Substitutions in an antibody Fv directed at a DUF3791 domain-containing protein

The target is a DUF3791 domain-containing protein from Bacillota.

Target sequence: METLNYNFTDSQKESCAVSLMRDAVEELSLREGISYEDALLRFTSSKVYEALFDYDTGIWRESPDYLLNLYDYCIS

Starting Fv, with heavy chain (HC) and light chain (LC) each numbered sequentially: VH: QVQLVQSGAEVKKPGASVKVSCKAFGYTSTDYVIHWVRQAPGQGLEWVGWIAMGVNLSNYAQKFQGRVTMTRDTSISTAYMELSRLRSDDTAVYYCARVPLSKRAPKGEVYWGQGTMVTVSS VL: DIQMTQSPSSVSASVGDRVTIACRASQSISNNLNWYQQRPGKAPQLLIYAASKLASGVPSRFSGSGSGTDFTLTINSLQPEDFATYYCQQAYGDTATFGGGTKLEIK

In silico complex, binder last:
């Protein structure tokens, strides 16, 4: 869907990134059998968290599954 | 069947830059990363870095930080590696390799390009 | 960076022999270890991933073992087409360091 891409404000990108992170962290919590808070701590301590909120990466446009795949690929 | 085709051989002088391309055929999704690996004549494999195809995210070996830039154009399924300030010990065959992003996908599906010879000489 | 040390650097063996190649990581990488085969003039090909899992189309005479820091590639009943150079490669985290390689020469 290209119609929304070049009209997005930073505030709109942030809203997308937060929603994406929430969905991905919920899935991480369920997958690992840990609390949402513990999953959130793991995710926000990762390089992928920093990249998600650098909007030039384009990650904010992706799916929760894609974000989790990046997280898994980049765990350090 | 996935096939990676790289750009042709390059001959460069010291101090120049080179940009190698790697185009994927037979698969158009962006759920993979492209690794760049080089091999100097008679030497082993040396990892240069990787770039994700779906997003602008990359990681470079420390040795190449500041000299390498990896980019991609998803509309033509092509990844690029640019190496600057070339010197004679950058002479090597440069390979691209496609690795699935998902940890759950079978890891046995790694596809390699044919290699691009880059020669740096005065 | 994780350093990968491979031994021996070369080995000479006969068709039908059993050959073992070792790889050691500078820190634990669990089972995140791949083995590649590279024939002269060709791109590398994946043989083993996750330390012990055979890649698609790889003959069963190849096997991998190990975990943590110490890993082994074994070729049972060596064939003429197996002369090549073999590399281990760590797949831990977001980097991908290769070992120095082991050149397998057929007597």
């Amino acid at each position: 869907m290209e119609t929304l891409n070049y009209n997005f404000t930073d505030s709109q990108k942030e809203s997308c990134a937060v929603s994406l992170m929430r969905d991905a962290v919920e899935e991480l919590s369920l997958r690992e059998g840990i609390s949402y808070e513990d999953a959130l701590l793991r995710f926000t301590s990762s390089k992928v968290y920093e990249a998600l909120f650098d909007y030039d990466t384009g990650i904010w446009r992706e799916s929760p599954d894609y974000l989790l795949n990046l997280y898994d690929y980049c765990i350090s | 069947q996935v096939q990676l085709v790289q750009s042709g051989a390059e001959v460069k002088k010291p101090g120049a830059s080179v940009k190698v391309s790697c185009k994927a055929f037979g698969y158009t999704s962006t759920d993979y990363v492209i690794h760049w690996v080089r091999q100097a004549p008679g030497q082993g494999l040396e990892w240069v870095g990787w770039i994700a195809m779906g997003v602008n995210l990359s990681n470079y070996a420390q040795k190449f930080q500041g000299r390498v830039t990896m980019t991609r154009d998803t509309s033509i399924s092509t990844a690029y590696m640019e190496l600057s300030r070339l010197r004679s010990d950058d002479t090597a065959v440069y390979y691209c390799a496609r690795v699935p992003l998902s940890k759950r996908a079978p890891k046995g599906e790694v596809y390699w390009g044919q290699g691009t010879m880059v020669t740096v000489s005065s | 960076d994780i350093q990968m040390t491979q031994s021996p650097s070369s080995v000479s063996a006969s068709v039908g022999d059993r050959v073992t190649i070792a790889c050691r990581a500078s820190q634990s990488i669990s089972n995140n270890l791949n083995w590649y085969q590279q024939r002269p003039g060709k791109a590398p090909q994946l043989l083993i991933y996750a330390a012990s899992k055979l890649a698609s189309g790889v003959p069963s005479r190849f096997s991998g073992s190990g975990s943590g820091t110490d890993f082994t590639l074994t070729i049972n009943s060596l064939q003429p087409e197996d002369f090549a150079t073999y590399y281990c490669q760590q797949a831990y985290g977001d980097t991908a360091t290769f070992g120095g390689g082991t050149k397998l020469e057929i007597k």

All structures and binding changes described here are computational predictions, not experimental observations.

The starting Fv is the initial template, and the first variant introduces HC V55H into its CDR-H2, where the valine rests against target I59, E62 and Y66. The model predicts greatly impaired binding. No reliable pose emerges, but a larger, more polar imidazole plausibly fits poorly in a site that accommodates a compact hydrocarbon. The template is unchanged.

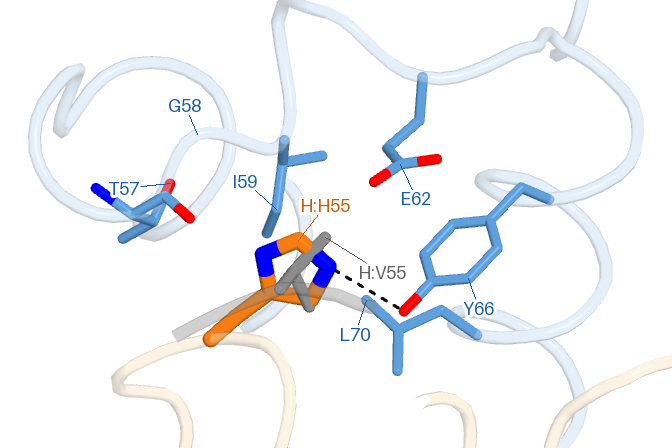
HC V55H near target I59, E62 and Y66, with the old side chain in gray, the new one in orange and target residues in blue. Throughout, dashed lines are the polar contacts of just the one model drawn; the text follows the consensus of the predictions, so the two can differ.

The next variant combines HC S102Y and HC E109F in CDR-H3. The serine only grazes target N69, and the glutamate has no persistent target contact. The modeled complex suggests that the pair tightens binding, and this variant becomes the template. Neither new ring adds a contact. Elsewhere, HC L57 reaches target A51, HC K107 lies against target Y73 and hydrogen-bonds to its backbone, and HC K103 leaves target D72 and Y73. The benefit may come from loop rearrangement and cannot be assigned to either substitution.

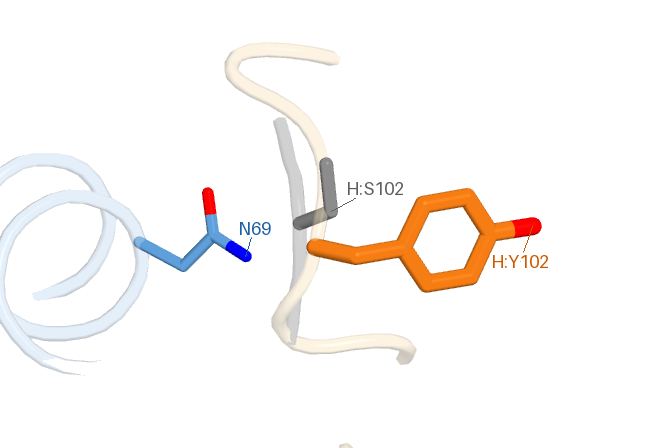
HC S102Y beside target N69.

HC T30A in CDR-H1 is paired with HC L101R in CDR-H3. The threonine brushes target Y66, while the leucine nestles among target Y66, N69, L70 and Y73. The model expects binding to fall sharply, so the template stays. The variant cannot be placed with confidence. Putting a charge on this largely hydrophobic helical surface is a likely cause, although the arginine is not tested alone.

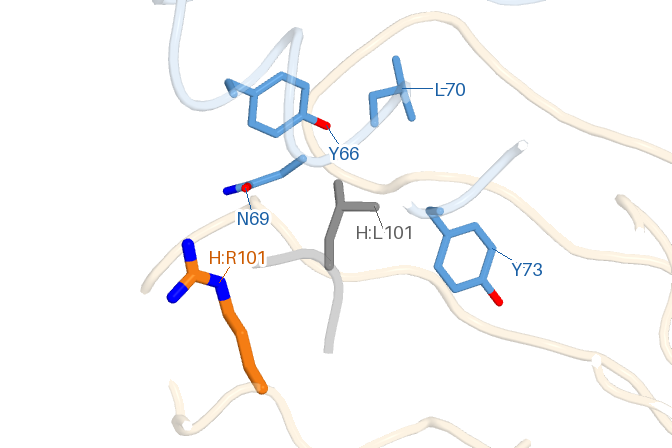
HC L101R, overlaid on the template's pose, with target Y66, N69, L70 and Y73.

Another variant carries HC N56G and HC Y102S. The CDR-H2 asparagine sits against target T57 and shares a backbone-to-backbone hydrogen bond with it, while the tyrosine lightly touches target N69. Predicted binding is severely impaired, and neither substitution is kept. There is no dependable pose to inspect. Glycine may make the bonded backbone too flexible, but the return to serine at HC 102 could also contribute.

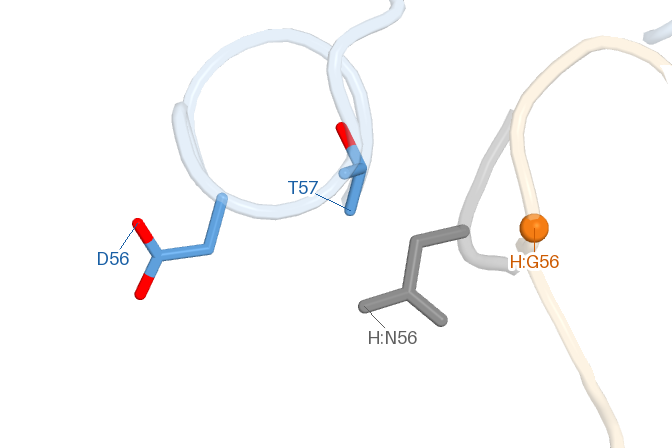
HC N56G, superimposed on the template's pose, with target D56 and T57.

In CDR-L3, LC Y92W accompanies LC G93S. The tyrosine skims target S76, with which the glycine forms a backbone hydrogen bond. The modeled complex suggests looser binding than the template's, and the pair is set aside. LC W92 only grazes target I75 and S76, and LC S93 lacks the hydrogen bond. That loss may explain the decline, which occurs despite new salt bridges from HC K103 to target E27 and D65.

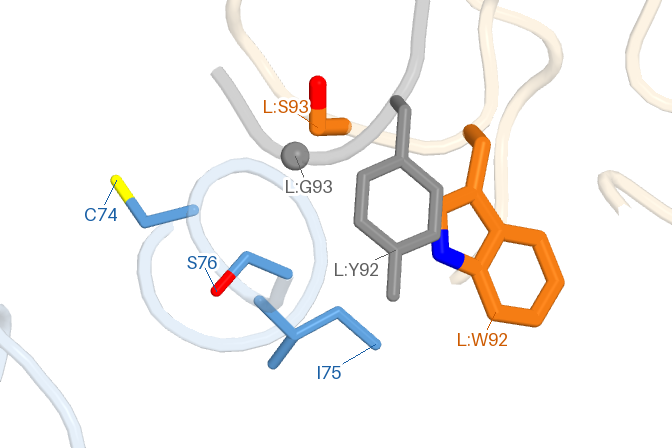
LC Y92W and LC G93S with target C74, I75 and S76.

HC N59D in CDR-H2 is combined with LC G93L. The asparagine makes marginal contact with target K47, and the glycine has its backbone hydrogen bond to target S76. The model expects binding to fall, and the template is retained. HC D59 forms a salt bridge with target K47, but LC L93 merely brushes target S76, and LC D94 no longer rests on target C74. The CDR-L3 losses may outweigh the new charge pair, though the two substitutions are not separated.

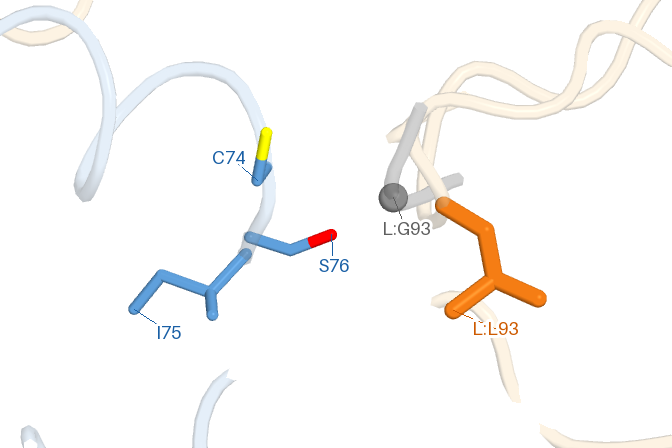
LC G93L with target C74, I75 and S76.

HC V55S replaces the valine that contacts target I59, E62 and Y66. The prediction is for strongly impaired binding, so valine stays. The serine still meets target I59 and hydrogen-bonds to target Y66, but packing against target E62 and Y66 is lost, as is that of LC D94 against target Y73. Hydrogen bonds appear to be a poor exchange for a close nonpolar fit here.

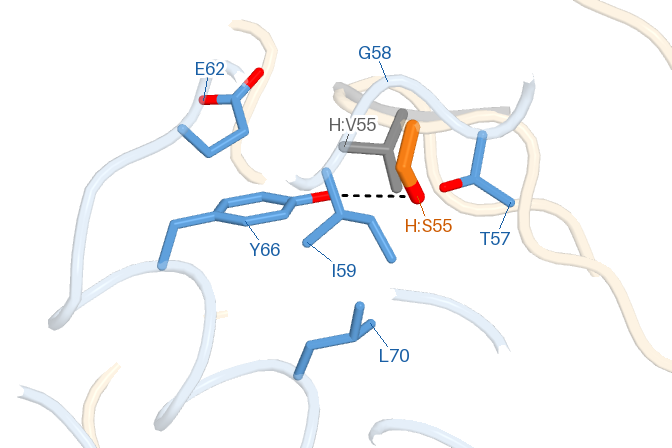
HC V55S among target I59, E62, Y66 and L70.

HC H35A in CDR-H1 is made together with HC G54A in CDR-H2. The histidine hydrogen-bonds to target Y73, and the glycine lies just within reach of target E62 and Y66. Modeling suggests that binding loosens greatly, and the template stands. No trustworthy pose is obtained. Alanine cannot supply the histidine's side-chain hydrogen bond, and a methyl group at HC 54 might crowd the target or strain the loop; either could be responsible.

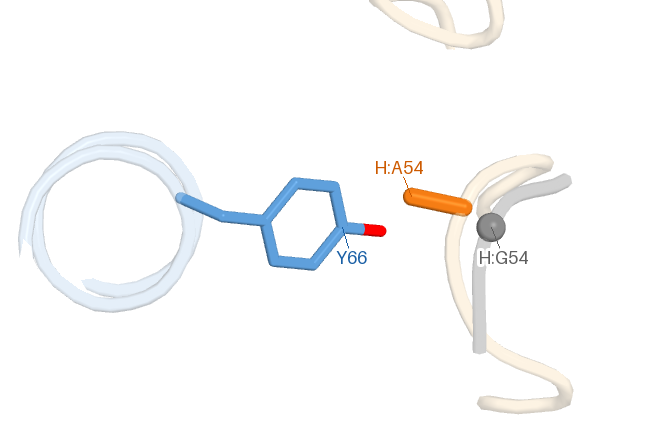
HC G54A, placed on the template's pose, with target Y66.

HC L57F alters a CDR-H2 leucine that lies against target A51 and L70. The model expects binding to rise, and the variant becomes the template. The phenylalanine keeps those contacts and extends to target K47, I59 and C74, although LC D94 loses its packing against target Y73. The broad ring probably fills a mostly hydrophobic site that leucine covers only in part.

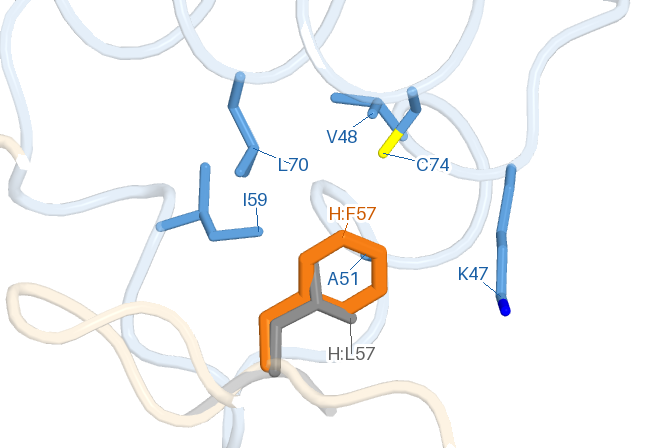
HC L57F with target K47, V48, A51, I59, L70 and C74.

HC T30Y and HC V55Y are introduced together. The threonine is at the edge of target Y66, and the valine sits against target I59, E62 and Y66. The model predicts greatly impaired binding, and both are discarded. Without a reliable pose the cause is uncertain, but tyrosine may be too bulky for HC 55, consistent with the histidine result.

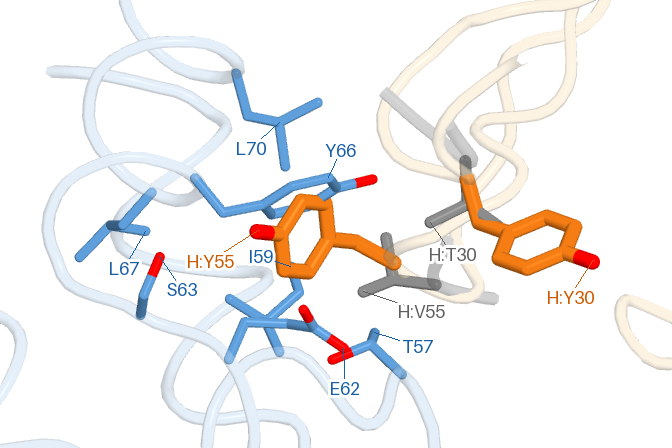
HC V55Y and HC T30Y, overlaid on the template's pose, with target I59, E62, Y66 and their neighbors.

HC N56T is paired with LC Y92H. The asparagine contacts target T57 through packing and a backbone hydrogen bond, while the tyrosine grazes target S76. The modeled complex suggests essentially no change in binding, so the template is kept. HC T56 preserves both interactions, as might be expected of a bond that uses only main-chain atoms, and LC H92 remains marginal. Meanwhile, HC F57 trades target I59 for V48, and LC G93 gains a backbone hydrogen bond with target S76.

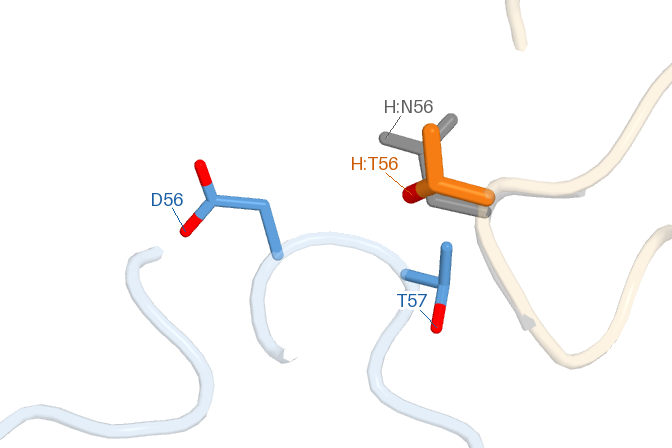
HC N56T beside target D56 and T57.

HC F57V replaces the ring that spans target K47, A51, I59, L70 and C74. The model expects binding to fall steeply, and phenylalanine is retained. The valine reaches only target T57 and I59, and HC R104 loses its packing against target D72. The predicted order at HC 57, phenylalanine above leucine and far above valine, suggests that this site rewards a large hydrophobic surface.

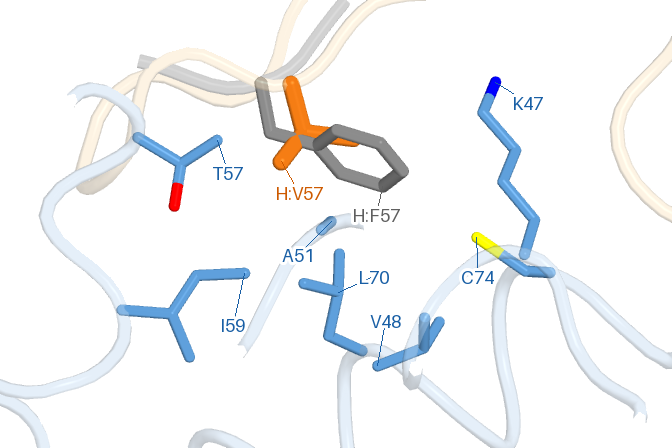
HC F57V with target K47, A51, T57, I59, L70 and C74.

LC G93F changes a glycine that, in the current template, only skims target Y73, C74, I75 and S76. Predicted binding is about the same, and the substitution is not carried forward. The ring settles against target I75, and LC D94 regains contact with target Y73, with no evident net benefit. The glycine's hydrogen bond to target S76 is already absent from this template, so there may be less to lose than in the serine and leucine variants.

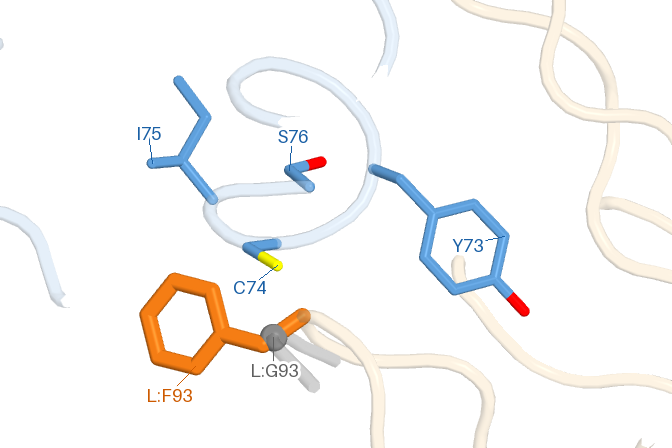
LC G93F with target Y73, C74, I75 and S76.

HC S29F in CDR-H1 is combined with HC M53G in CDR-H2. Neither original residue has a lasting contact with the target. The modeled complex suggests tighter binding, and this variant becomes the template. The new residues also lack stable target contacts, although HC F57 now reaches target V48. An indirect effect on loop shape is possible, but the contacts neither explain the gain fully nor show which substitution matters.

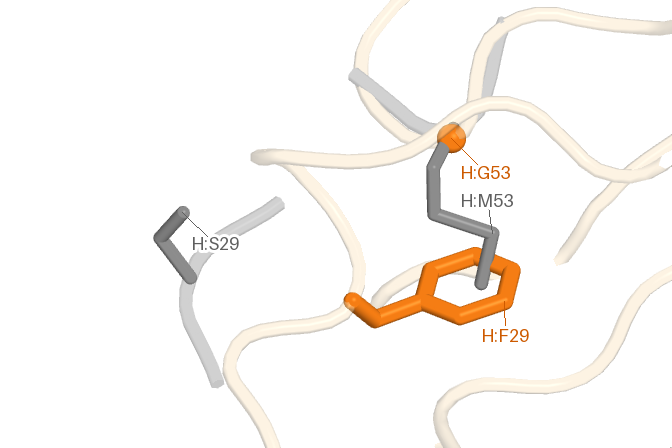
HC M53G and HC S29F, with no target residue near enough to be drawn.

HC V55L lengthens the side chain lying against target I59, E62 and Y66. The model expects a large fall in binding, so the template is unchanged. The leucine keeps these contacts and adds target G58, but HC F57 loses its packing against target I59, as does HC L101 against target N69. Even one extra carbon seems to displace other parts of the interface, implying that shape matters here as well as hydrophobicity.

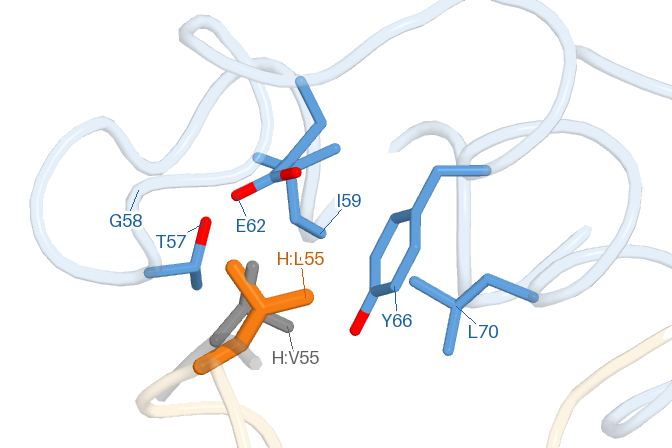
HC V55L among target G58, I59, E62 and Y66.

HC V33N accompanies HC V55M. The first valine, in CDR-H1, rests on target Y73, and the second on target I59, E62 and Y66. The model predicts severely impaired binding, and the pair is not adopted. The pose is too uncertain to read. Methionine may be too long for HC 55, and asparagine puts a polar amide where hydrocarbon meets an aromatic ring, but their separate effects are unknown.

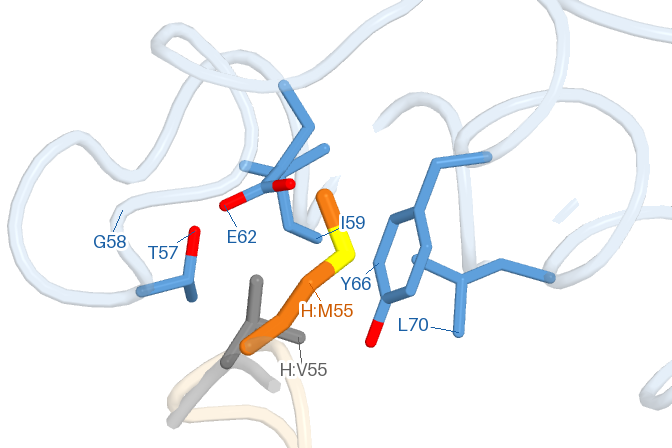
HC V55M, superimposed on the template's pose, with target I59, E62, Y66 and L70.

The best design of the series carries HC S29F, M53G, L57F, S102Y and E109F, with the LC unchanged. Its interface is modeled with confidence, and it is predicted to bind far better than the starting Fv.

Final sequence: VH: QVQLVQSGAEVKKPGASVKVSCKAFGYTFTDYVIHWVRQAPGQGLEWVGWIAGGVNFSNYAQKFQGRVTMTRDTSISTAYMELSRLRSDDTAVYYCARVPLYKRAPKGFVYWGQGTMVTVSS VL: DIQMTQSPSSVSASVGDRVTIACRASQSISNNLNWYQQRPGKAPQLLIYAASKLASGVPSRFSGSGSGTDFTLTINSLQPEDFATYYCQQAYGDTATFGGGTKLEIK

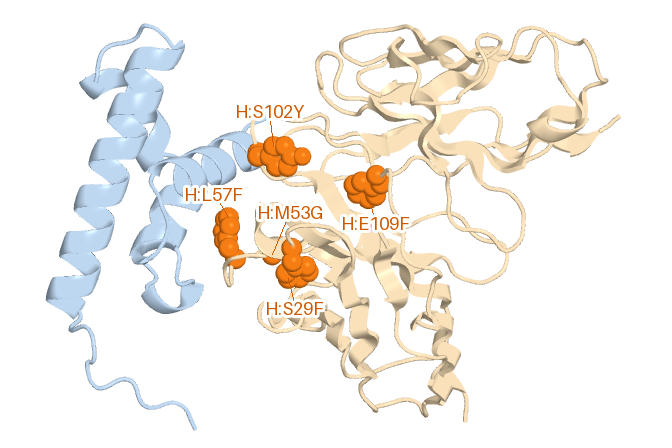
The final complex, with the target in pale blue, the binder in pale orange and side chains that differ from the start as orange spheres.

Overall, the predictions favor a binder that covers the target's hydrophobic surface with side chains of closely matched size. HC 57 does best with a large aromatic ring, spanning target K47, V48, A51, I59, L70 and C74. HC 55 does best with a compact, branched valine against target I59, E62 and Y66. The predictions also support keeping leucine at HC 101 along the target helix, and HC V33 and H35 at target Y73, although that evidence comes from paired substitutions. HC W50, V99 and K107 also surround target Y73, while HC R104 and LC D94 form salt bridges with target E32 and K47, respectively; none of these is varied.

At HC 56, either asparagine or threonine maintains the modeled backbone bond to target T57. Loop positions with little or no target contact can improve predicted binding, whereas no variant at LC 92 or 93 does so. The predictions argue against larger or polar residues at HC 55 and a small one at HC 57, and more tentatively against a charge at HC 101, glycine at HC 56 and removal of the hydrogen bond from HC H35 to target Y73.